# Changing a nanobody against a Hyphomicrobium DUF5666 protein

A lone tryptophan stood out in this binding site, set on a strand near two leucines and flanked by loops rich in lysine and glycine. It belonged to the target, a DUF5666 domain-containing protein from an unclassified Hyphomicrobium. All structures and binding effects described here were computed, and none was measured experimentally.

Target sequence: MRQLLQRSARLAILIAGNATASTAHHTYVKKYDSAKKLTLSGTVENVRFSNPHIFFTLETAKGSWTIETESIAVAKAKGLTTTHLKSGAKATVTGWPARGGGAELGLATISFPGGPSVSMRGTAR

Starting nanobody: QVQLQESGGGLVQAGGSLRLSCAVSGIIASTYAMYWYRQAPGKQRELVAIITKNGVEHYADSAKGRFTISRDNTKNTVYLQMDNLKPEDTAVYYCNALRYDDEYWGQGTQVTVSS

This is the structural model for those sequences.
Amino acid sequence: MRQLLQRSARLAILIAGNATASTAHHTYVKKYDSAKKLTLSGTVENVRFSNPHIFFTLETAKGSWTIETESIAVAKAKGLTTTHLKSGAKATVTGWPARGGGAELGLATISFPGGPSVSMRGTAR
Amino acid sequence: QVQLQESGGGLVQAGGSLRLSCAVSGIIASTYAMYWYRQAPGKQRELVAIITKNGVEHYADSAKGRFTISRDNTKNTVYLQMDNLKPEDTAVYYCNALRYDDEYWGQGTQVTVSS
Repeated sequence: MRQLLQRSARLAILIAGNATASTAHHTYVKKYDSAKKLTLSGTVENVRFSNPHIFFTLETAKGSWTIETESIAVAKAKGLTTTHLKSGAKATVTGWPARGGGAELGLATISFPGGPSVSMRGTAR
Repeated sequence: QVQLQESGGGLVQAGGSLRLSCAVSGIIASTYAMYWYRQAPGKQRELVAIITKNGVEHYADSAKGRFTISRDNTKNTVYLQMDNLKPEDTAVYYCNALRYDDEYWGQGTQVTVSS
């Protein structure tokens, strides 16, 4: 009962906190764990520079991570373009792992060696 | 009833090795992301390693090259092999399982590395 109430309360709080947020915001809060921020380094592959959100794969020494960013408009406004986000590029990302337990990350920041650093989100919200 | 039970901690000299175990019951560990965290006195809990349900591994910079996370699905157990231990590795080590809104923590096991 205590574990169930704690899990239910956390879930209810997250869902309730999204009552005034957009559908995308509700989905993001459920998808990523804001309590667990990671830093990954690897090679960019499989860039899907498209709406509703840009995705790419970061190939690390220990496996591949799917990285979710933002819409094209948001990403470009924050300085993320196809000039740097392209197959073969080295990158370091920070972000939040997926609650589903797979190798998926919601992007907080991305930096390219000798190139820009881009802040996509300050929180997983 | 879900339980994550850590074991394998203890006192070890710097440069030594330990293998931590997280015995999992009540859930199937391979359907969760499995984490090792640690917390030293007066410090915030910090990530050490992850193995995702797909078997993808990630390590904090402090653990990279020295620590190895693994999973034995036949024993429903997750391991942390810790090699070349340093005094700054002294902490309580926690096992954590995450899948959607299901999250479980172990009670922790103490690792003490003497210089």

Residues are numbered sequentially along each chain, without an antibody numbering scheme, and every change was made in the binder.

In the starting model, binder CDR2 covered the tryptophan, target W65, with T52 and V56, while its I50 and H58 met target L38 and L40. Binder A33 and K53 lay against the target's glycine loop, G100 to G102. CDR3 reached the charged target residues D33, K36 and R99. Each trial was compared with the best design so far, called the parent.

## Trial 1: Y59E/L98R

Binder Y59 in CDR2 rested against target K62, and binder L98 in CDR3 against target D33 and K36. With glutamate and arginine in their places, predicted binding was much stronger, and this design became the parent.

R98 formed a salt bridge with target D33 and kept the contact with K36, although it lay near the like charge of target R99. E59 only grazed target K62, and binder E57 lost its backbone hydrogen bond to that lysine. Binder L47 and N96 gained contacts with target L38 and K36, respectively. Giving the aspartate a charged partner was a plausible benefit, but neither change was tested alone.

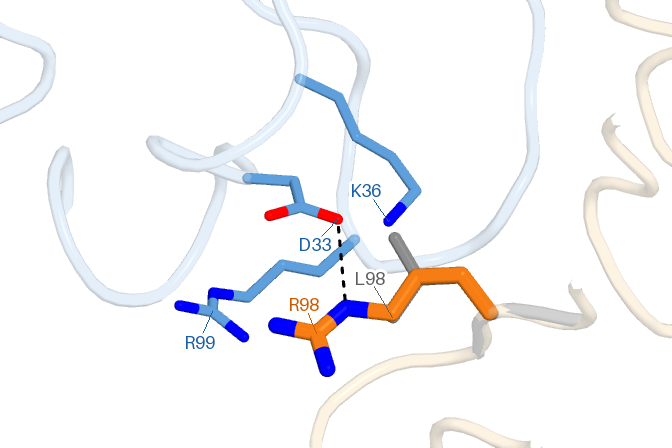
L98R beside target D33, K36 and R99, with the old binder laid onto the new pose, the old side chain gray, the new one orange and target residues blue. The close-ups each come from a single predicted structure, whose polar contacts are dashed; the description keeps to bonds found in a majority of the models.

## Trial 2: I50T/N96G/R98L

Binder I50 touched target L38, binder N96 hydrogen-bonded to target K36, and binder R98 paired with target D33. Replacing all three made predicted binding much weaker.

The variant could not be placed reliably on the target, so its contacts were unknown. It may have lost nonpolar packing, a hydrogen bond and a salt bridge at once.

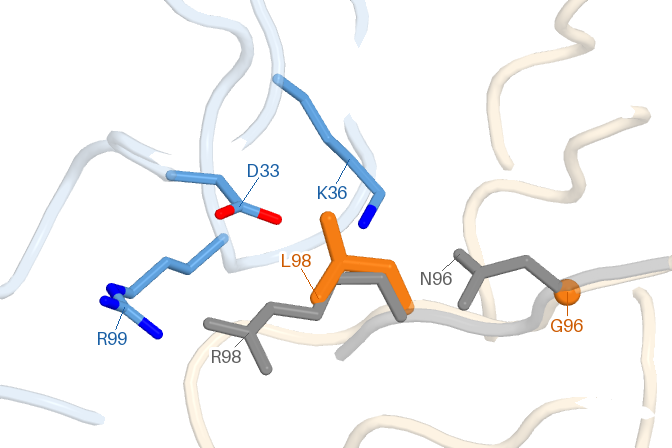
R98L and N96G laid onto the parent's pose, with target D33, K36 and R99.

## Trial 3: I50Y/N96S

Tyrosine replaced the isoleucine against target L38, and serine replaced the asparagine bonded to target K36. Predicted binding was far weaker than the parent's.

No dependable pose emerged. The ring may have crowded the leucine, or serine may have been too short to reach the lysine.

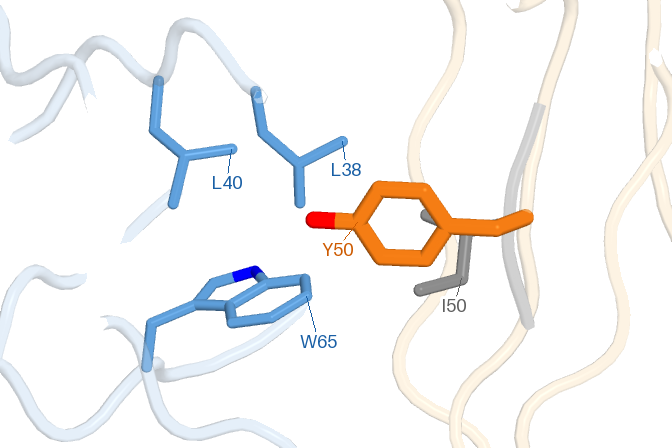
I50Y laid onto the parent's pose, with target L38, L40 and W65.

## Trial 4: H58N

Binder H58 in CDR2 hydrogen-bonded to the backbone of target T39 and leaned on target L40. Asparagine gave stronger predicted binding and was carried forward.

N58 made the same contacts, so they did not explain the gain. A compact amide may simply have fitted beside the strand more easily than a ring.

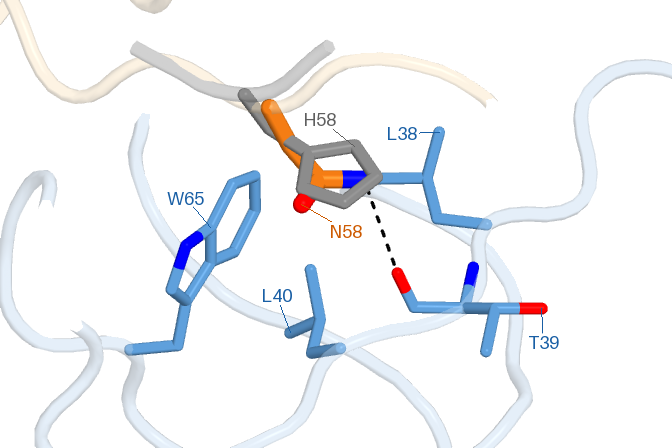
H58N with target L38, T39, L40 and W65.

## Trial 5: V56G

Binder V56 nestled among target G63, W65 and A103. When glycine took its place, predicted binding became much weaker.

G56 made only glancing contact with target K62, W65 and A103. Farther away, target K36 lost a hydrogen bond from binder Y37 and its packing against binder R98. Valine's branched, nonpolar side chain probably filled the space beside the tryptophan, which glycine could not do.

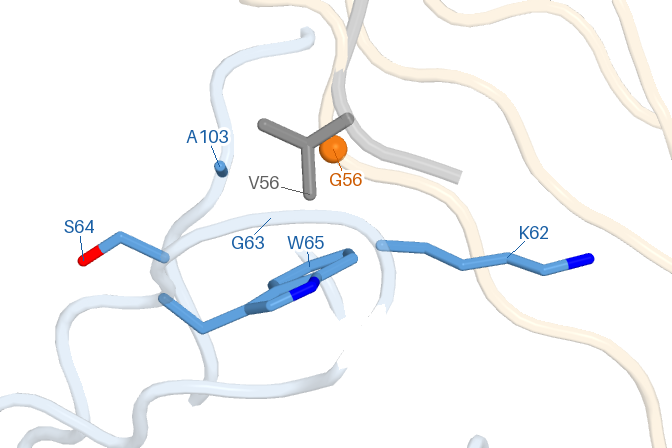
V56G with target K62, G63, S64, W65 and A103.

## Trial 6: N54D/E59Y/E103D

Binder N54 in CDR2 brushed target G102 and A103. In the parent's model, binder E59 formed a salt bridge with target K62, while binder E103 in CDR3 paired with target K36 but sat near the negative target D33. Together the changes strengthened predicted binding, and all three entered the parent.

D54 remained at the margin, Y59 again lay against target K62, and D103 had no lasting target contact. Binder R99 gained contact with target G100, while binder L47 and I50 lost theirs with target L38 and W65, respectively. Binder R98 was no longer close to target R99. Relief of like-charge repulsion may have outweighed the lost salt bridges, though no single change could be credited.

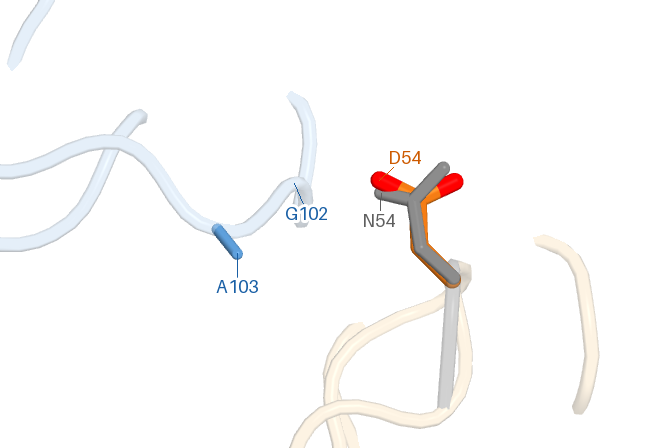
N54D with target G102 and A103.

## Trial 7: Y59A

The restored tyrosine, lying against target K62, was trimmed to alanine. Predicted binding was essentially unchanged, and the parent kept Y59.

A59 made no persistent contact, while binder L47 and I50 regained target L38 and W65, respectively. Either the ring contributed little or these adjustments made up for it.

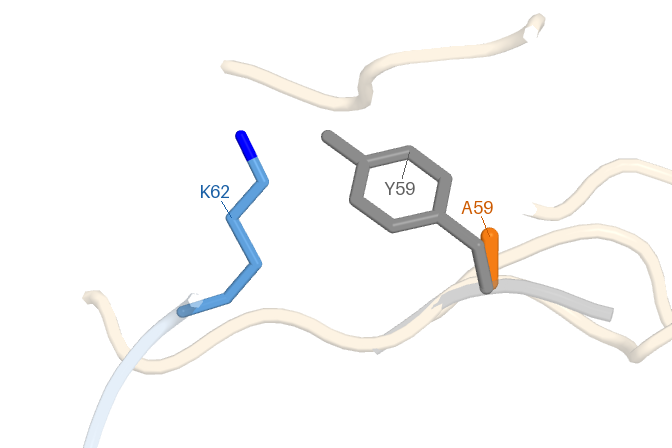
Y59A with target K62.

## Trial 8: Y35G/E57D/N58D

Binder Y35 in CDR1 pressed on target K36. Binder E57 met target K62 through packing and a backbone hydrogen bond, and binder N58 bonded to the backbone of target T39. The combined change left predicted binding much weaker.

The modelled complex was too uncertain to interpret. Possible causes included the missing ring, the shorter side chain at 57 and the loss of a hydrogen-bond donor at 58.

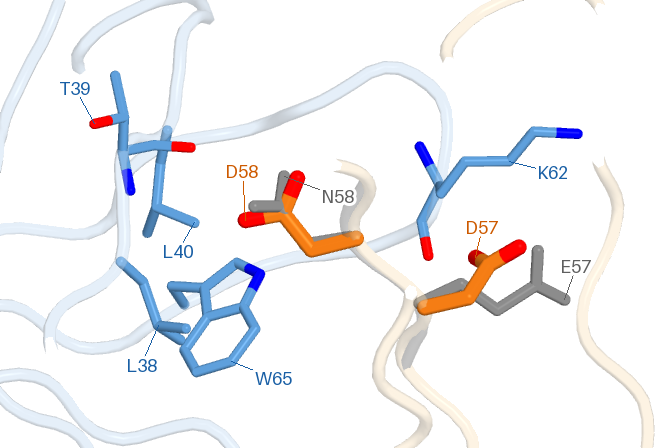
N58D and E57D laid onto the parent's pose, with target L38, T39, L40, K62 and W65.

## Trial 9: V56T/N58D

Binder V56, beside target W65, and binder N58, beside target T39 and L40, received side chains of similar shape. Much weaker predicted binding followed.

With no trustworthy pose, the cause remained open. Threonine put a hydroxyl where a methyl had been, and aspartate replaced a neutral amide with a charge, so either could have been costly to bury.

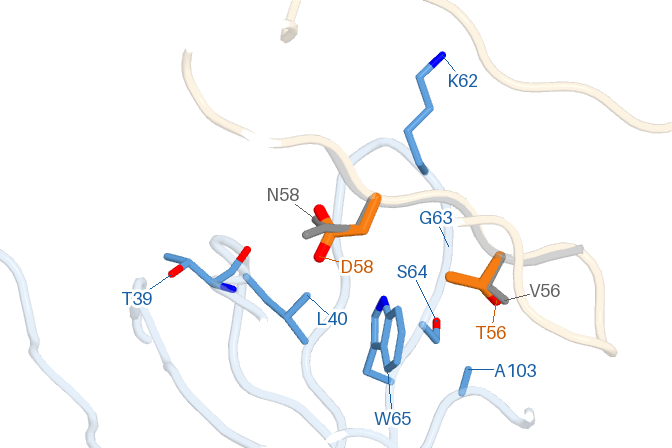
N58D and V56T laid onto the parent's pose, with target residues including T39, L40, G63, W65 and A103.

## Trial 10: I50H/E57D/Y59F

Within CDR2, I50 contacted target L38, while E57 and Y59 both contacted target K62. This variant was predicted to bind far more weakly.

Its placement was uncertain. Since position 59 had tolerated alanine, the polar histidine at 50 and the shortened acid at 57 were the likelier causes.

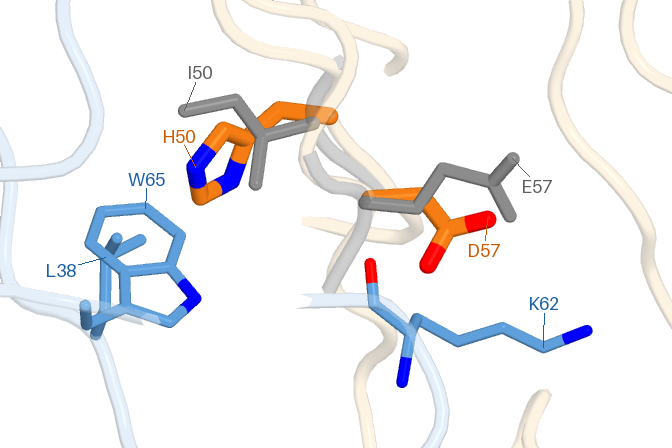
I50H and E57D laid onto the parent's pose, with target L38, K62 and W65.

## Trial 11: E57G

Binder E57, which lay along target K62 and bonded to it backbone to backbone, was now changed alone. Glycine weakened predicted binding sharply.

No reliable complex was obtained. Glycine can still form backbone hydrogen bonds, so the side chain probably mattered, through its packing, its charge near the lysine or its restraint of the backbone. A need for glutamate's reach would also fit both trials containing E57D.

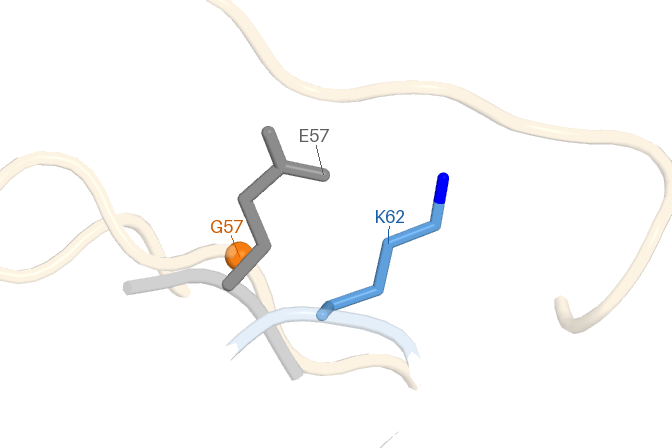
E57G laid onto the parent's pose, with target K62.

## Trial 12: A33T

Binder A33 in CDR1 sat against target G101. With threonine there, predicted binding was much weaker.

The model did not settle on a pose. Because glycine lets a partner approach the backbone closely, there may have been room for a methyl group and little more.

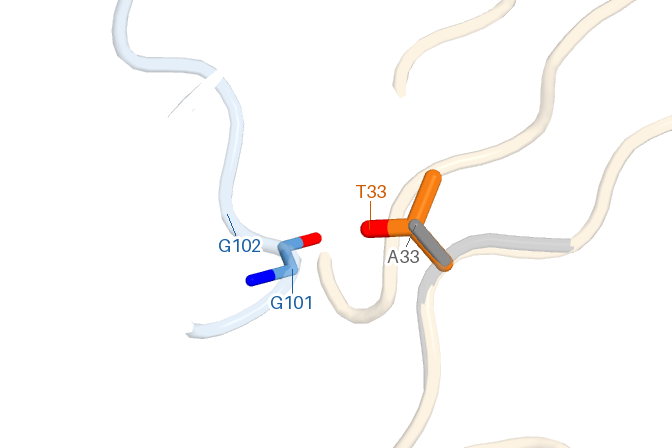
A33T laid onto the parent's pose, with target G101 and G102.

## Trial 13: A33L

The same alanine facing target G101 was changed to leucine. Predicted binding again came out far weaker.

This variant also lacked a credible pose. A polar and a nonpolar replacement had fared alike, which pointed to size as the shared problem.

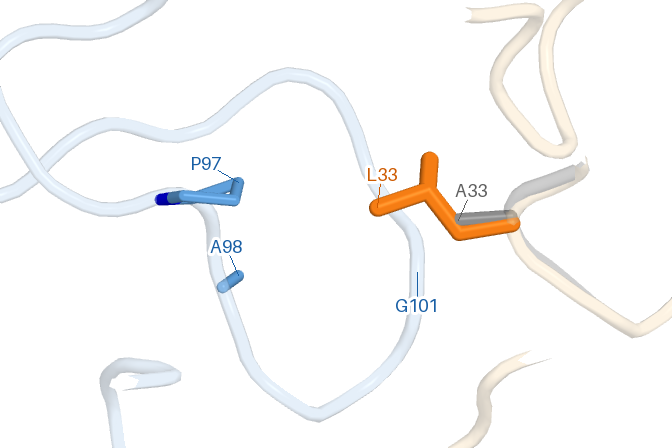
A33L laid onto the parent's pose, with target P97, A98 and G101.

## Trial 14: Y100D/D101Q

In CDR3, Y100 covered target R99 and G100 and made a backbone hydrogen bond to that arginine, with which binder D101 formed a salt bridge. Changing both gave weaker predicted binding.

D100 kept the backbone bond but lost the packing, and Q101 had no stable partner. Binder R98 also came near the like charge of target R99. Losing the ring, the salt bridge or both probably accounted for the decline.

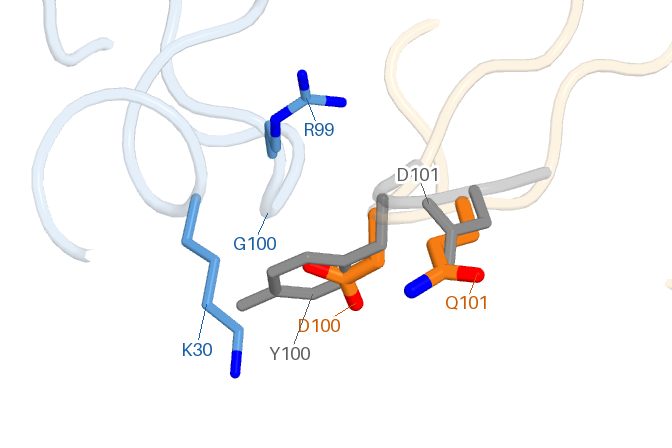
Y100D and D101Q with target K30, R99 and G100.

## Trial 15: I50N/K53Y/V56Y

Binder I50 met target L38, binder K53 lay on target G101 and G102 with a backbone bond to the former, and binder V56 adjoined target W65. Predicted binding was much weaker after these replacements.

No contacts could be assigned with confidence. The tyrosines may have overfilled a close-fitting surface, and asparagine was probably a poor partner for leucine.

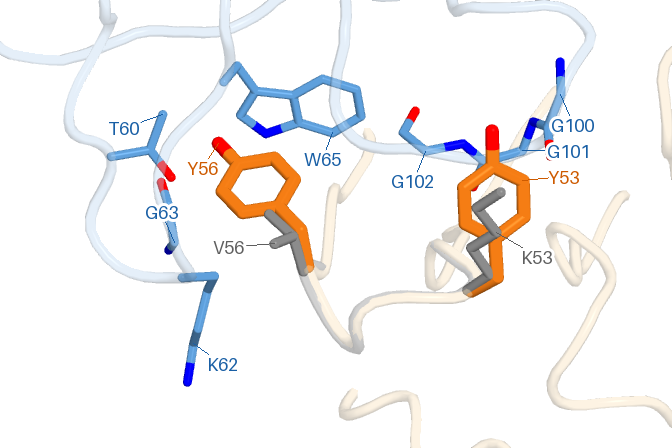
V56Y and K53Y laid onto the parent's pose, with target residues including G63, W65, G101 and G102.

## Trial 16: Y100F

This change removed only the hydroxyl from the ring covering target R99 and G100. Predicted binding stayed about level, and the parent was retained.

F100 preserved both the packing and the backbone hydrogen bond, suggesting that the hydroxyl added little.

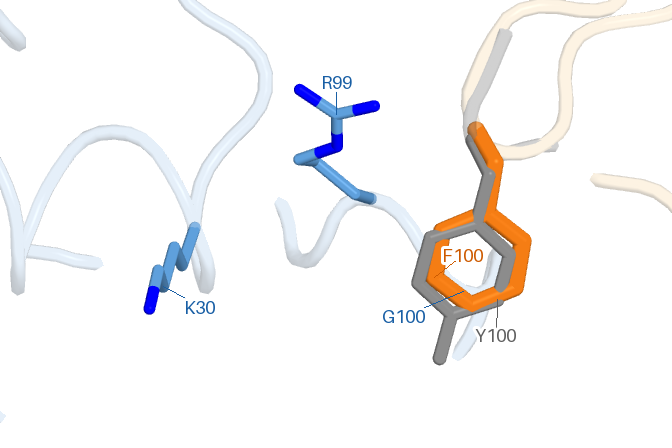
Y100F with target K30, R99 and G100.

## The final design: N54D/H58N/L98R/E103D

The best design came from trial 6. Its modelled interface was confident, and its predicted binding was much stronger than that of the starting nanobody. Position 59 had returned to its original tyrosine.

Final sequence: QVQLQESGGGLVQAGGSLRLSCAVSGIIASTYAMYWYRQAPGKQRELVAIITKDGVENYADSAKGRFTISRDNTKNTVYLQMDNLKPEDTAVYYCNARRYDDDYWGQGTQVTVSS

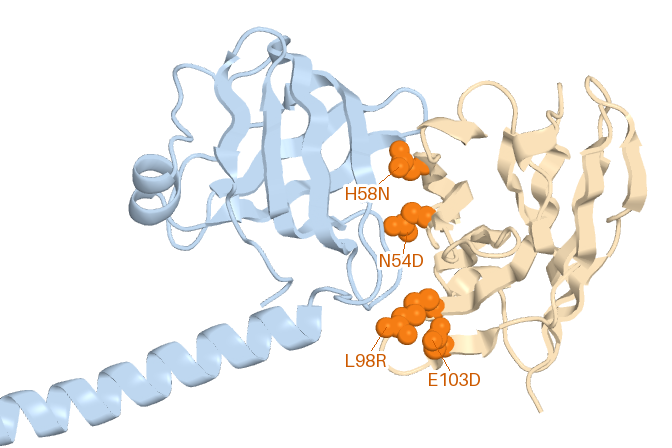
The final complex, with the target pale blue, the binder pale orange and side chains that differ from the start as orange spheres.

## What this target wants from a binder

Around target W65 and L38, the predictions favored medium-sized nonpolar side chains in CDR2: valine at 56 and probably isoleucine at 50, although the latter was never changed alone. They also favored asparagine at binder 58 against the target T39 backbone, glutamate at 57 along target K62, and a small alanine at 33 against the glycine loop.

In CDR3, the favored designs paired binder R98 with target D33 and offered target R99 an aromatic ring at 100 and an aspartate at 101. These preferences rested largely on combined changes. Tyrosine and phenylalanine served about equally at binder 100, as did tyrosine and alanine at 59.

The predictions argued against enlarging binder A33 or putting glycine at 56 or 57. Less directly, they also disfavored polar or bulky residues at 50 and 56, and aspartate at 57 or 58.